Designing a minibinder against a bacterial T9SS type A sorting domain-containing protein

Target sequence, possibly one domain of the full protein: MKKFVFTFFILLSLANAKINLDVESTVIPKNQSAIIYAYSHKPSILSVYDNSGRIIYNFLNIGNNVYKLQLSKQGLYIIILKEKETNEMKKFILVLP

Starting binder, 63 residues: LPRELRQMPYYTEQLPKAARRFPGEKYIRAAKAMIRIMDEADFLTDEQIDRRFEELFREFDAE

The site on this T9SS sorting domain protein is a largely hydrophobic strand surface that includes Tyr49, Leu76, Ile78, Ile80, Phe92 and Leu94, alongside the charged Glu88, Lys90 and Lys91. Target loops add Thr26, Val27, Asn51 and Leu96. The binder meets the site mainly through two helices.

All structures and changes in binding described here are computed, and none has been measured. Each design is compared with the parent sequence, the best one found up to that point.

1. What does Ala31Val do in the binder's second helix? Prediction: The design comes out behind. Ala31 only grazes target Leu94, whereas valine rests against both Leu94 and Val27. Meanwhile, binder Leu15 loses its contact with target Leu76, so the added bulk may shift the neighbouring helix. The parent sequence keeps alanine.

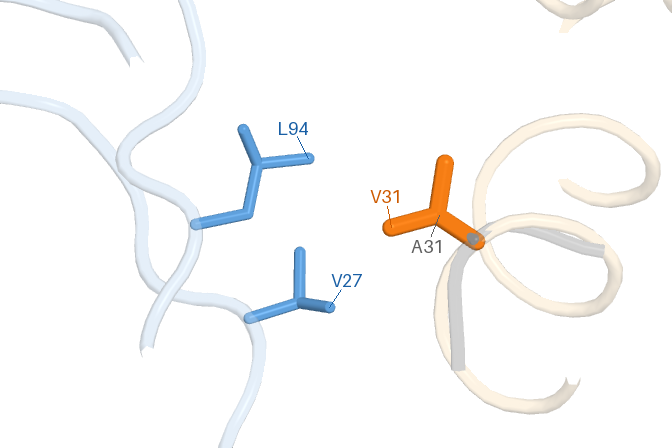
Ala31Val, with the old side chain in gray, the new one in orange and target Val27 and Leu94 in blue. These views use one predicted model apiece and draw its polar contacts as dashes; only those that persist from model to model count as bonds in the text.

2. How does Leu5Val fare in the first helix? Prediction: The design is far less likely to bind, by the model, and is dropped. Leu5 lies against target Tyr49 and Ile78, and with valine the binder has no reliable placement. Valine is shorter and less suited to a helix, and either property could matter.

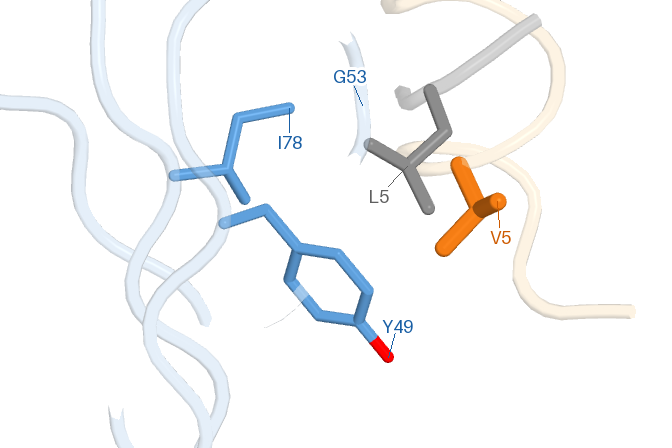
Leu5Val beside target Tyr49 and Ile78.

3. What follows from Lys32Tyr in the second helix? Prediction: The edit is expected to be very damaging, and lysine stays. Lys32 touches target Val27, plausibly through the hydrocarbon part of its side chain. No convincing complex emerges with tyrosine, perhaps because a rigid ring fits poorly where a flexible chain can bend.

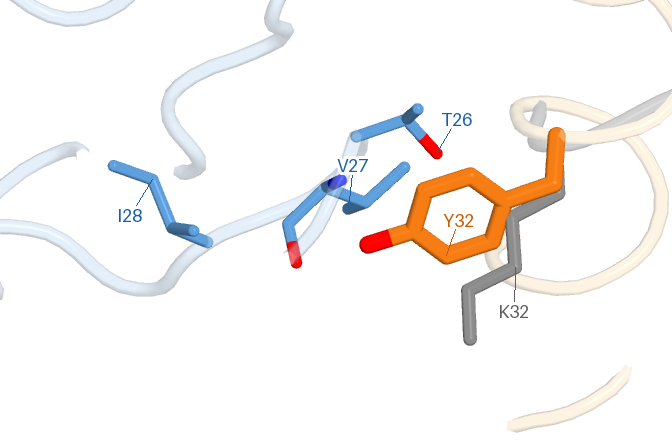
Lys32Tyr near target Thr26, Val27 and Ile28.

4. What happens with Asp39Ile, further along that helix? Prediction: The design falls far behind and is set aside. Asp39 sits at the fringe of target Lys90, Lys91 and Phe92, while the isoleucine variant cannot be placed with confidence. A negative charge near two lysines may be useful even with little direct contact.

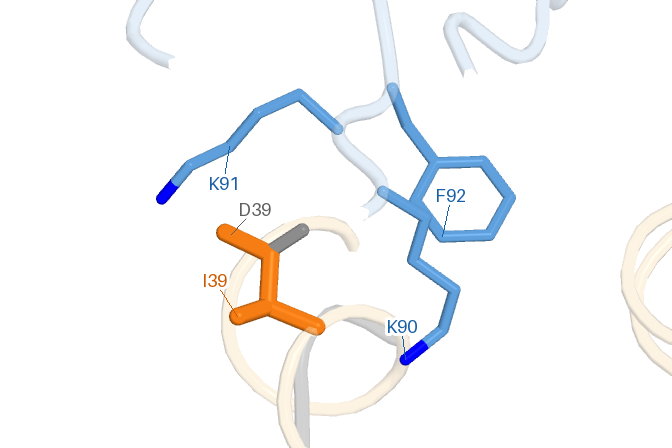
Asp39Ile with target Lys90, Lys91 and Phe92.

5. How do Tyr11Asn and Ile28Val, one in each helix, work together? Prediction: The model makes binding much less likely, and neither edit is kept. In the parent sequence, Tyr11 covers target Leu76 and Phe92, and Ile28 meets target Leu96. The variant's position is uncertain. Both edits remove hydrophobic surface, but their effects cannot be separated.

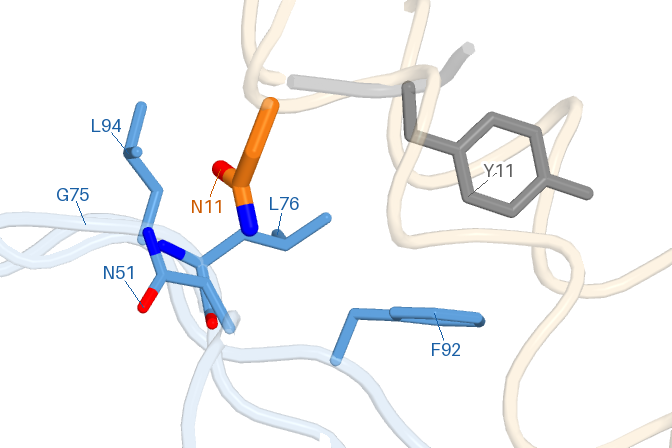
Tyr11Asn among target Asn51, Leu76, Phe92 and Leu94.

6. What about Tyr11Trp on its own? Prediction: This design comes out far behind, so tyrosine remains. Tryptophan is also aromatic, yet it yields no dependable arrangement to replace the fit of Tyr11 on target Leu76 and Phe92. Its double ring may be too large for the space.

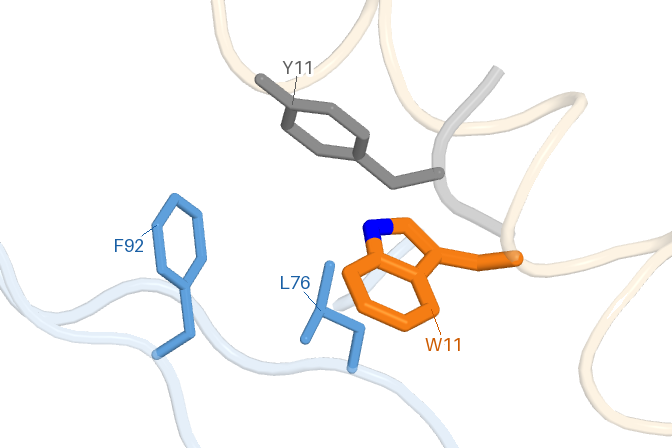
Tyr11Trp next to target Leu76 and Phe92.

7. What comes of pairing Leu15Tyr in the first helix with Met38Leu in the second? Prediction: The pair is damaging in the model and is not carried forward. Each new residue keeps the old partners, target Leu76 and Leu94 for position 15 and Leu76 and Phe92 for position 38. However, binder Tyr11 comes away from target Leu76 and Phe92. That loss may outweigh any relief as binder Glu4 ceases to sit near the like-charged target Glu88, though neither edit can be blamed alone.

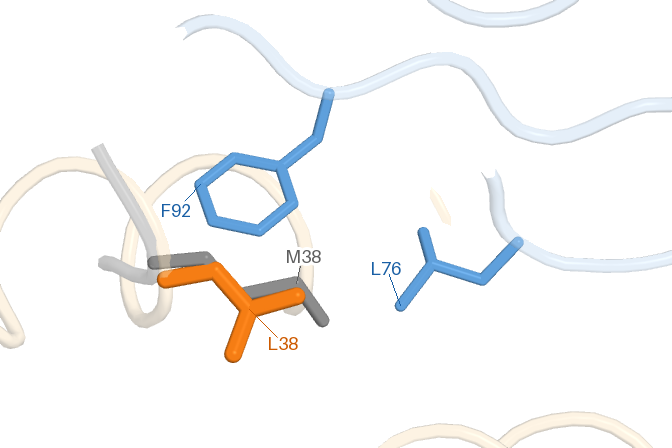
Met38Leu with target Leu76 and Phe92.

8. How does the first helix take Leu5Arg? Prediction: The edit is computed to be severely damaging, and leucine stays. Arginine brings a charge to where Leu5 meets target Tyr49 and Ile78, and the binder finds no settled position. Together with the valine result, this suggests a need for both hydrophobicity and leucine's reach.

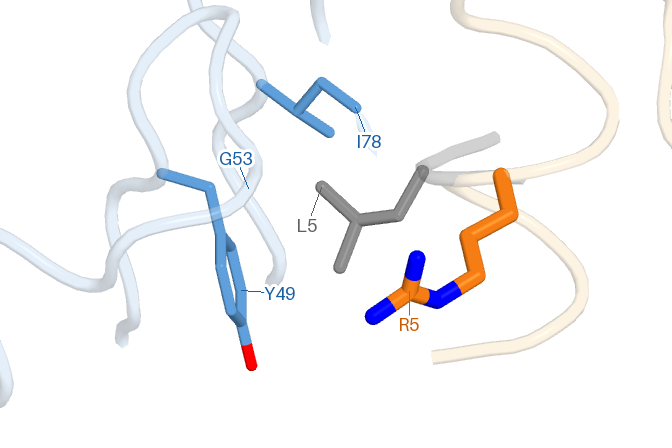
Leu5Arg near target Tyr49 and Ile78.

9. What do Glu4Tyr and Thr12Val do together in the first helix? Prediction: The design comes out far ahead and becomes the parent sequence. Glu4 touches target Ile78, Lys90 and Phe92 and forms a salt bridge with Lys90, but lies near the negative Glu88. Tyr4 gives up the bridge and Phe92, lies against Ile78, Ile80, Glu88 and Lys90, and hydrogen bonds to Glu88. Val12 keeps threonine's contact with target Asn51 and adds Leu76, which binder Tyr11 releases. Less repulsion and better hydrophobic cover probably explain the gain, which belongs to the pair.

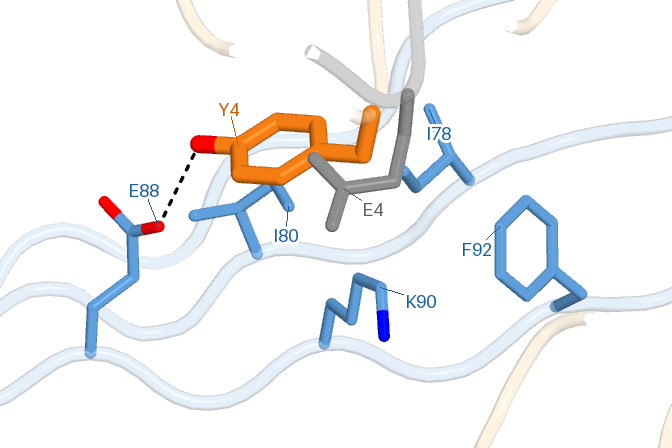
Glu4Tyr among target Ile78, Ile80, Glu88, Lys90 and Phe92.

10. What is the effect of Asp39Pro in the second helix? Prediction: Binding becomes far less likely, by the model, and the edit is discarded. In this parent sequence, Asp39 has a backbone hydrogen bond with target Lys90. Proline gives no trustworthy complex, possibly because it both removes the charge and distorts the helix.

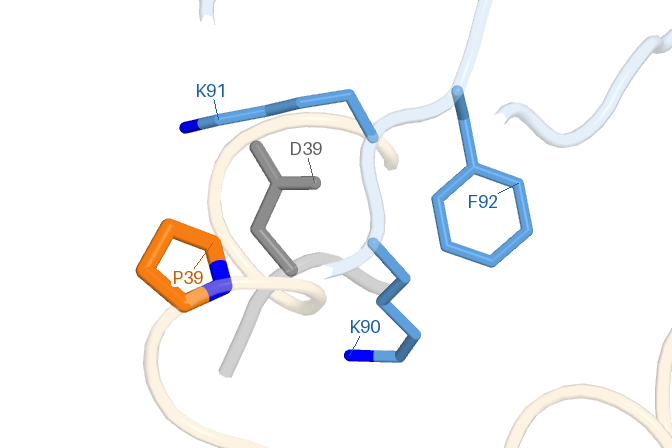
Asp39Pro beside target Lys90, Lys91 and Phe92.

11. How do Ile35Leu and Met38Glu fare in the same helix? Prediction: They leave the design far behind, and both are dropped. Ile35 normally contacts target Thr26 and Phe92, while Met38 covers Leu76 and Phe92 and has a backbone hydrogen bond with Lys90. The variant has no clear binding mode. Burying an acid on hydrophobic residues is a plausible cost, although leucine's different shape could contribute.

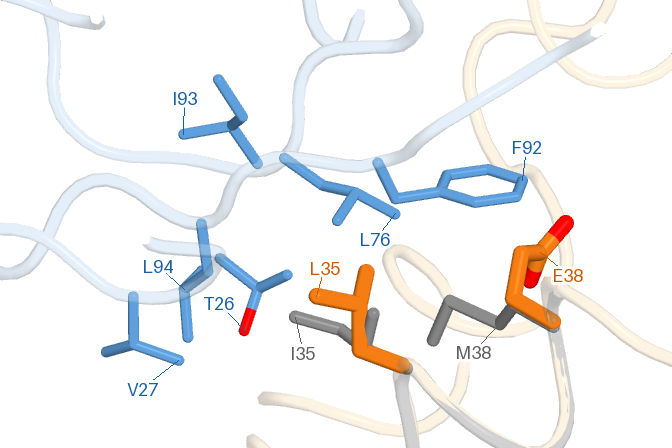
Ile35Leu and Met38Glu with target Thr26, Val27, Leu76, Phe92 and Leu94.

12. What does Asp39Glu change? Prediction: The edit is advantageous in the model and enters the parent sequence. The backbone hydrogen bond with target Lys90 gives way to packing against Phe92. Glutamate's extra methylene probably provides the reach while keeping a negative charge near the target's lysines, though it forms no salt bridge.

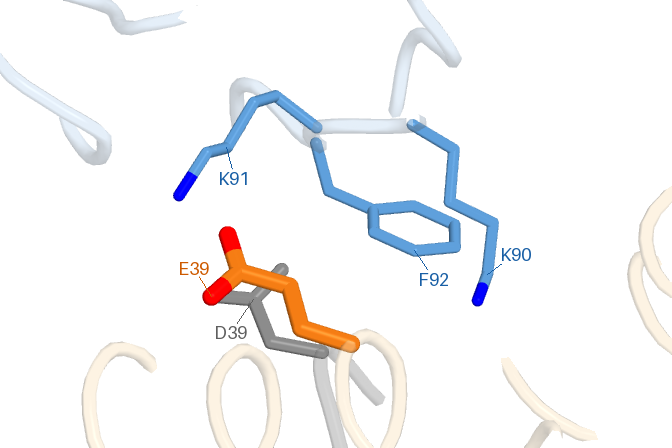
Asp39Glu near target Lys90, Lys91 and Phe92.

13. What happens with Leu15Phe in the first helix? Prediction: The design is more likely to bind, by the model, and takes over as the parent sequence. Phenylalanine meets target Leu76 and Leu94 just as leucine does, and binder Val12 regains a contact with Leu76 that had lapsed. The broader ring may fill this hydrophobic patch more fully.

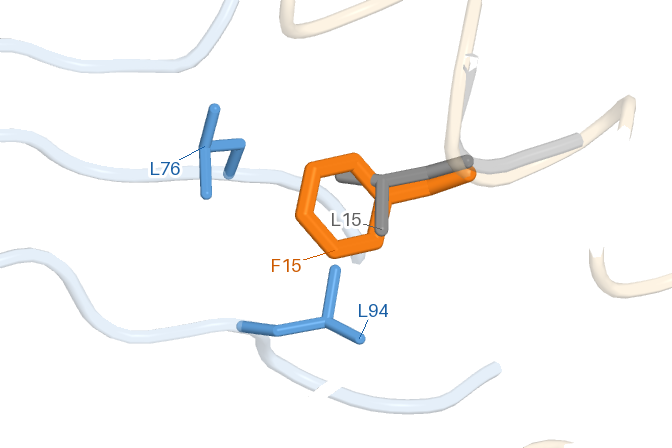
Leu15Phe with target Leu76 and Leu94.

14. How does the second helix respond to Lys32Phe? Prediction: The design lands far behind, so lysine is retained. Lys32 still leans on target Val27, whereas the phenylalanine variant cannot be docked convincingly. Since tyrosine behaves alike, the likely trouble is the ring or the lost charge.

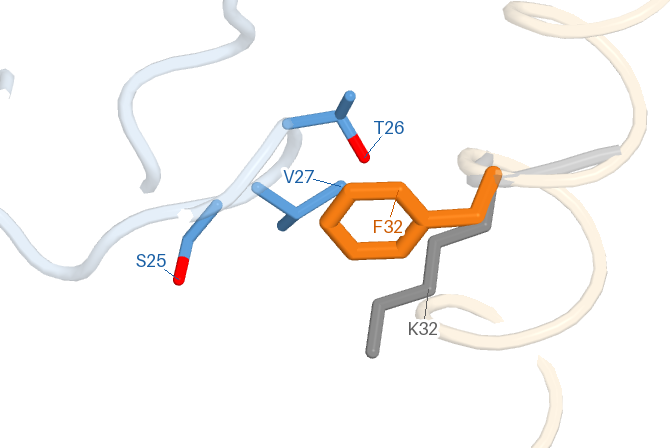
Lys32Phe beside target Ser25, Thr26 and Val27.

15. What results from Val12Ile with Met38Phe? Prediction: The combination is expected to be highly damaging and is not kept. Val12 touches target Asn51 and Leu76, and Met38 reaches Leu76 and Phe92 from the other helix. With both enlarged, the binder's placement becomes doubtful. Crowding around Leu76 is possible, from either edit or both.

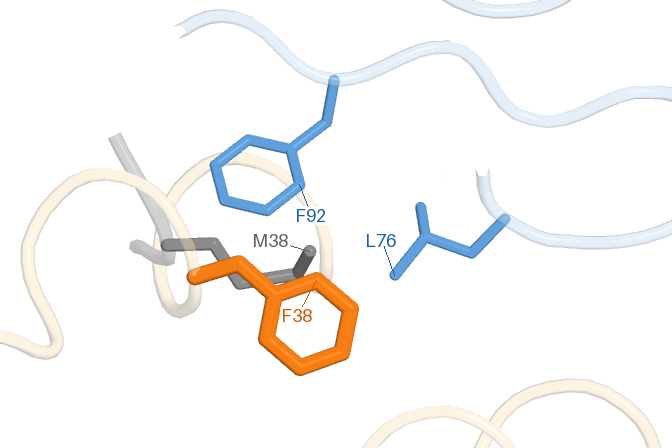
Met38Phe next to target Leu76 and Phe92.

16. Where does Glu39Arg leave the design? Prediction: It comes out far behind, and glutamate stays. Glu39 rests on target Phe92, but arginine produces no well-defined complex. Repulsion from target Lys90 and Lys91 is a reasonable inference, consistent with only the acidic residues faring well here.

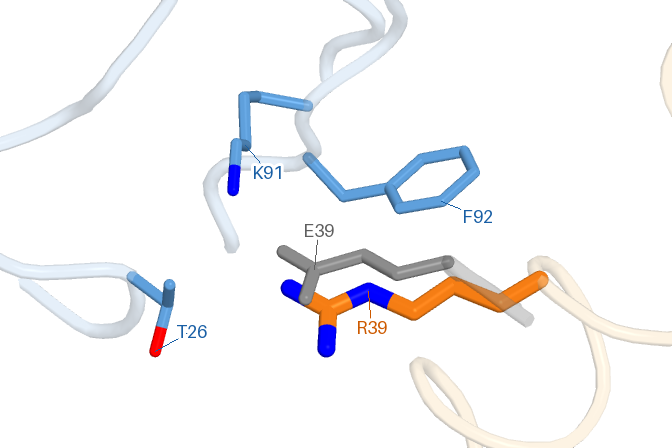
Glu39Arg near target Thr26, Lys91 and Phe92.

17. What does Met8Ser do in the first helix? Prediction: By the model, the design is much less likely to bind, and it is rejected. Met8 spans target Asn51, Leu76 and Ile78. Serine makes no lasting contact, and binder Tyr11 also loses target Phe92. The small polar side chain probably leaves a gap in the interface.

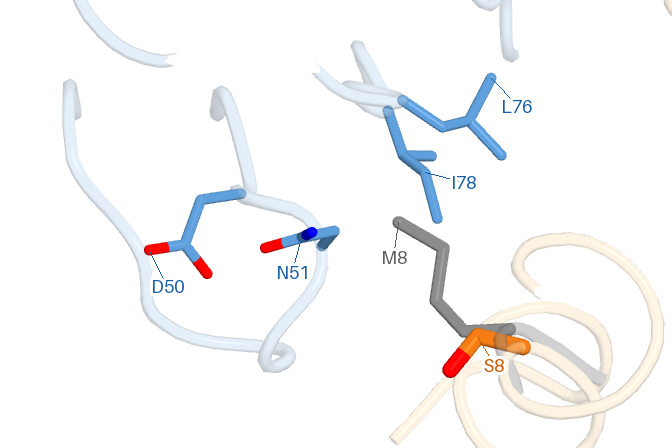
Met8Ser with target Asp50, Asn51, Leu76 and Ile78.

18. How do Ile35Ser and Met38Tyr perform in the second helix? Prediction: The pair is computed to be very damaging, and the parent sequence stands. Ile35 and Met38 share target Phe92 and also touch Thr26 and Leu76, respectively. The variant has no credible placement. One edit strips hydrophobic surface and the other adds a bulky ring, so either could be responsible.

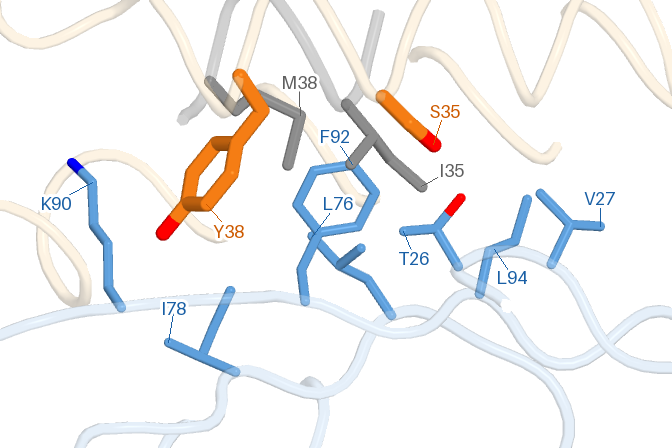
Ile35Ser and Met38Tyr among target Thr26, Leu76, Ile78, Lys90 and Phe92.

The best sequence overall is that of design 13: LPRYLRQMPYYVEQFPKAARRFPGEKYIRAAKAMIRIMEEADFLTDEQIDRRFEELFREFDAE

It carries Glu4Tyr, Thr12Val, Leu15Phe and Asp39Glu. It comes out far ahead of the start in the prediction, with a confidently modelled interface.

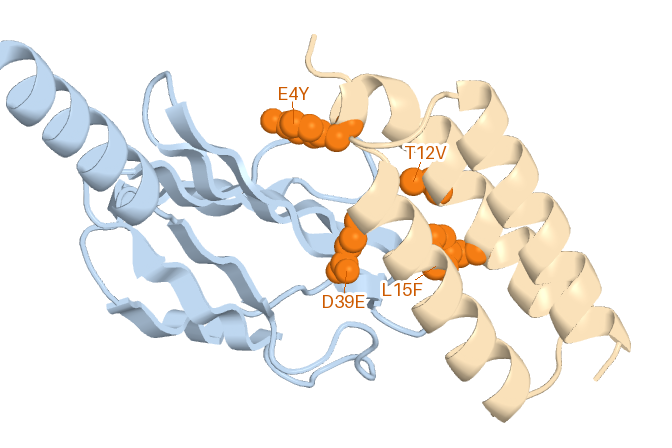
The final complex, with the target in pale blue, the binder in pale orange and the side chains that differ from the start as orange spheres.

What does this target want from a binder? The predictions favor closely fitted hydrophobic cover over target Leu76, Ile78, Phe92 and Leu94. In the binder's first helix, that means leucine at 5, a long methionine at 8, tyrosine at 11 and phenylalanine at 15. Tyrosine at 4, beside target Glu88, and valine at 12 are favored as a pair.

In the second helix, the predictions favor a small alanine at 31, a flexible lysine at 32 and an acid at 39, preferably glutamate. Binder Ile28, Ile35 and Met38 supply further hydrophobic contact, although they are edited only in pairs, so their individual needs are less certain. Binder Tyr27 on target Leu94 and the salt bridge from binder Asp42 to target Lys90 complete the interface but are untested.

The predictions argue against shortening the side chains at binder positions 5 and 8, and against arginine at 5, tryptophan at 11, aromatic rings at 32 and loss of the acid at 39. Extra bulk is best judged across the whole interface, since a contact gained at one position can come with a loss at another.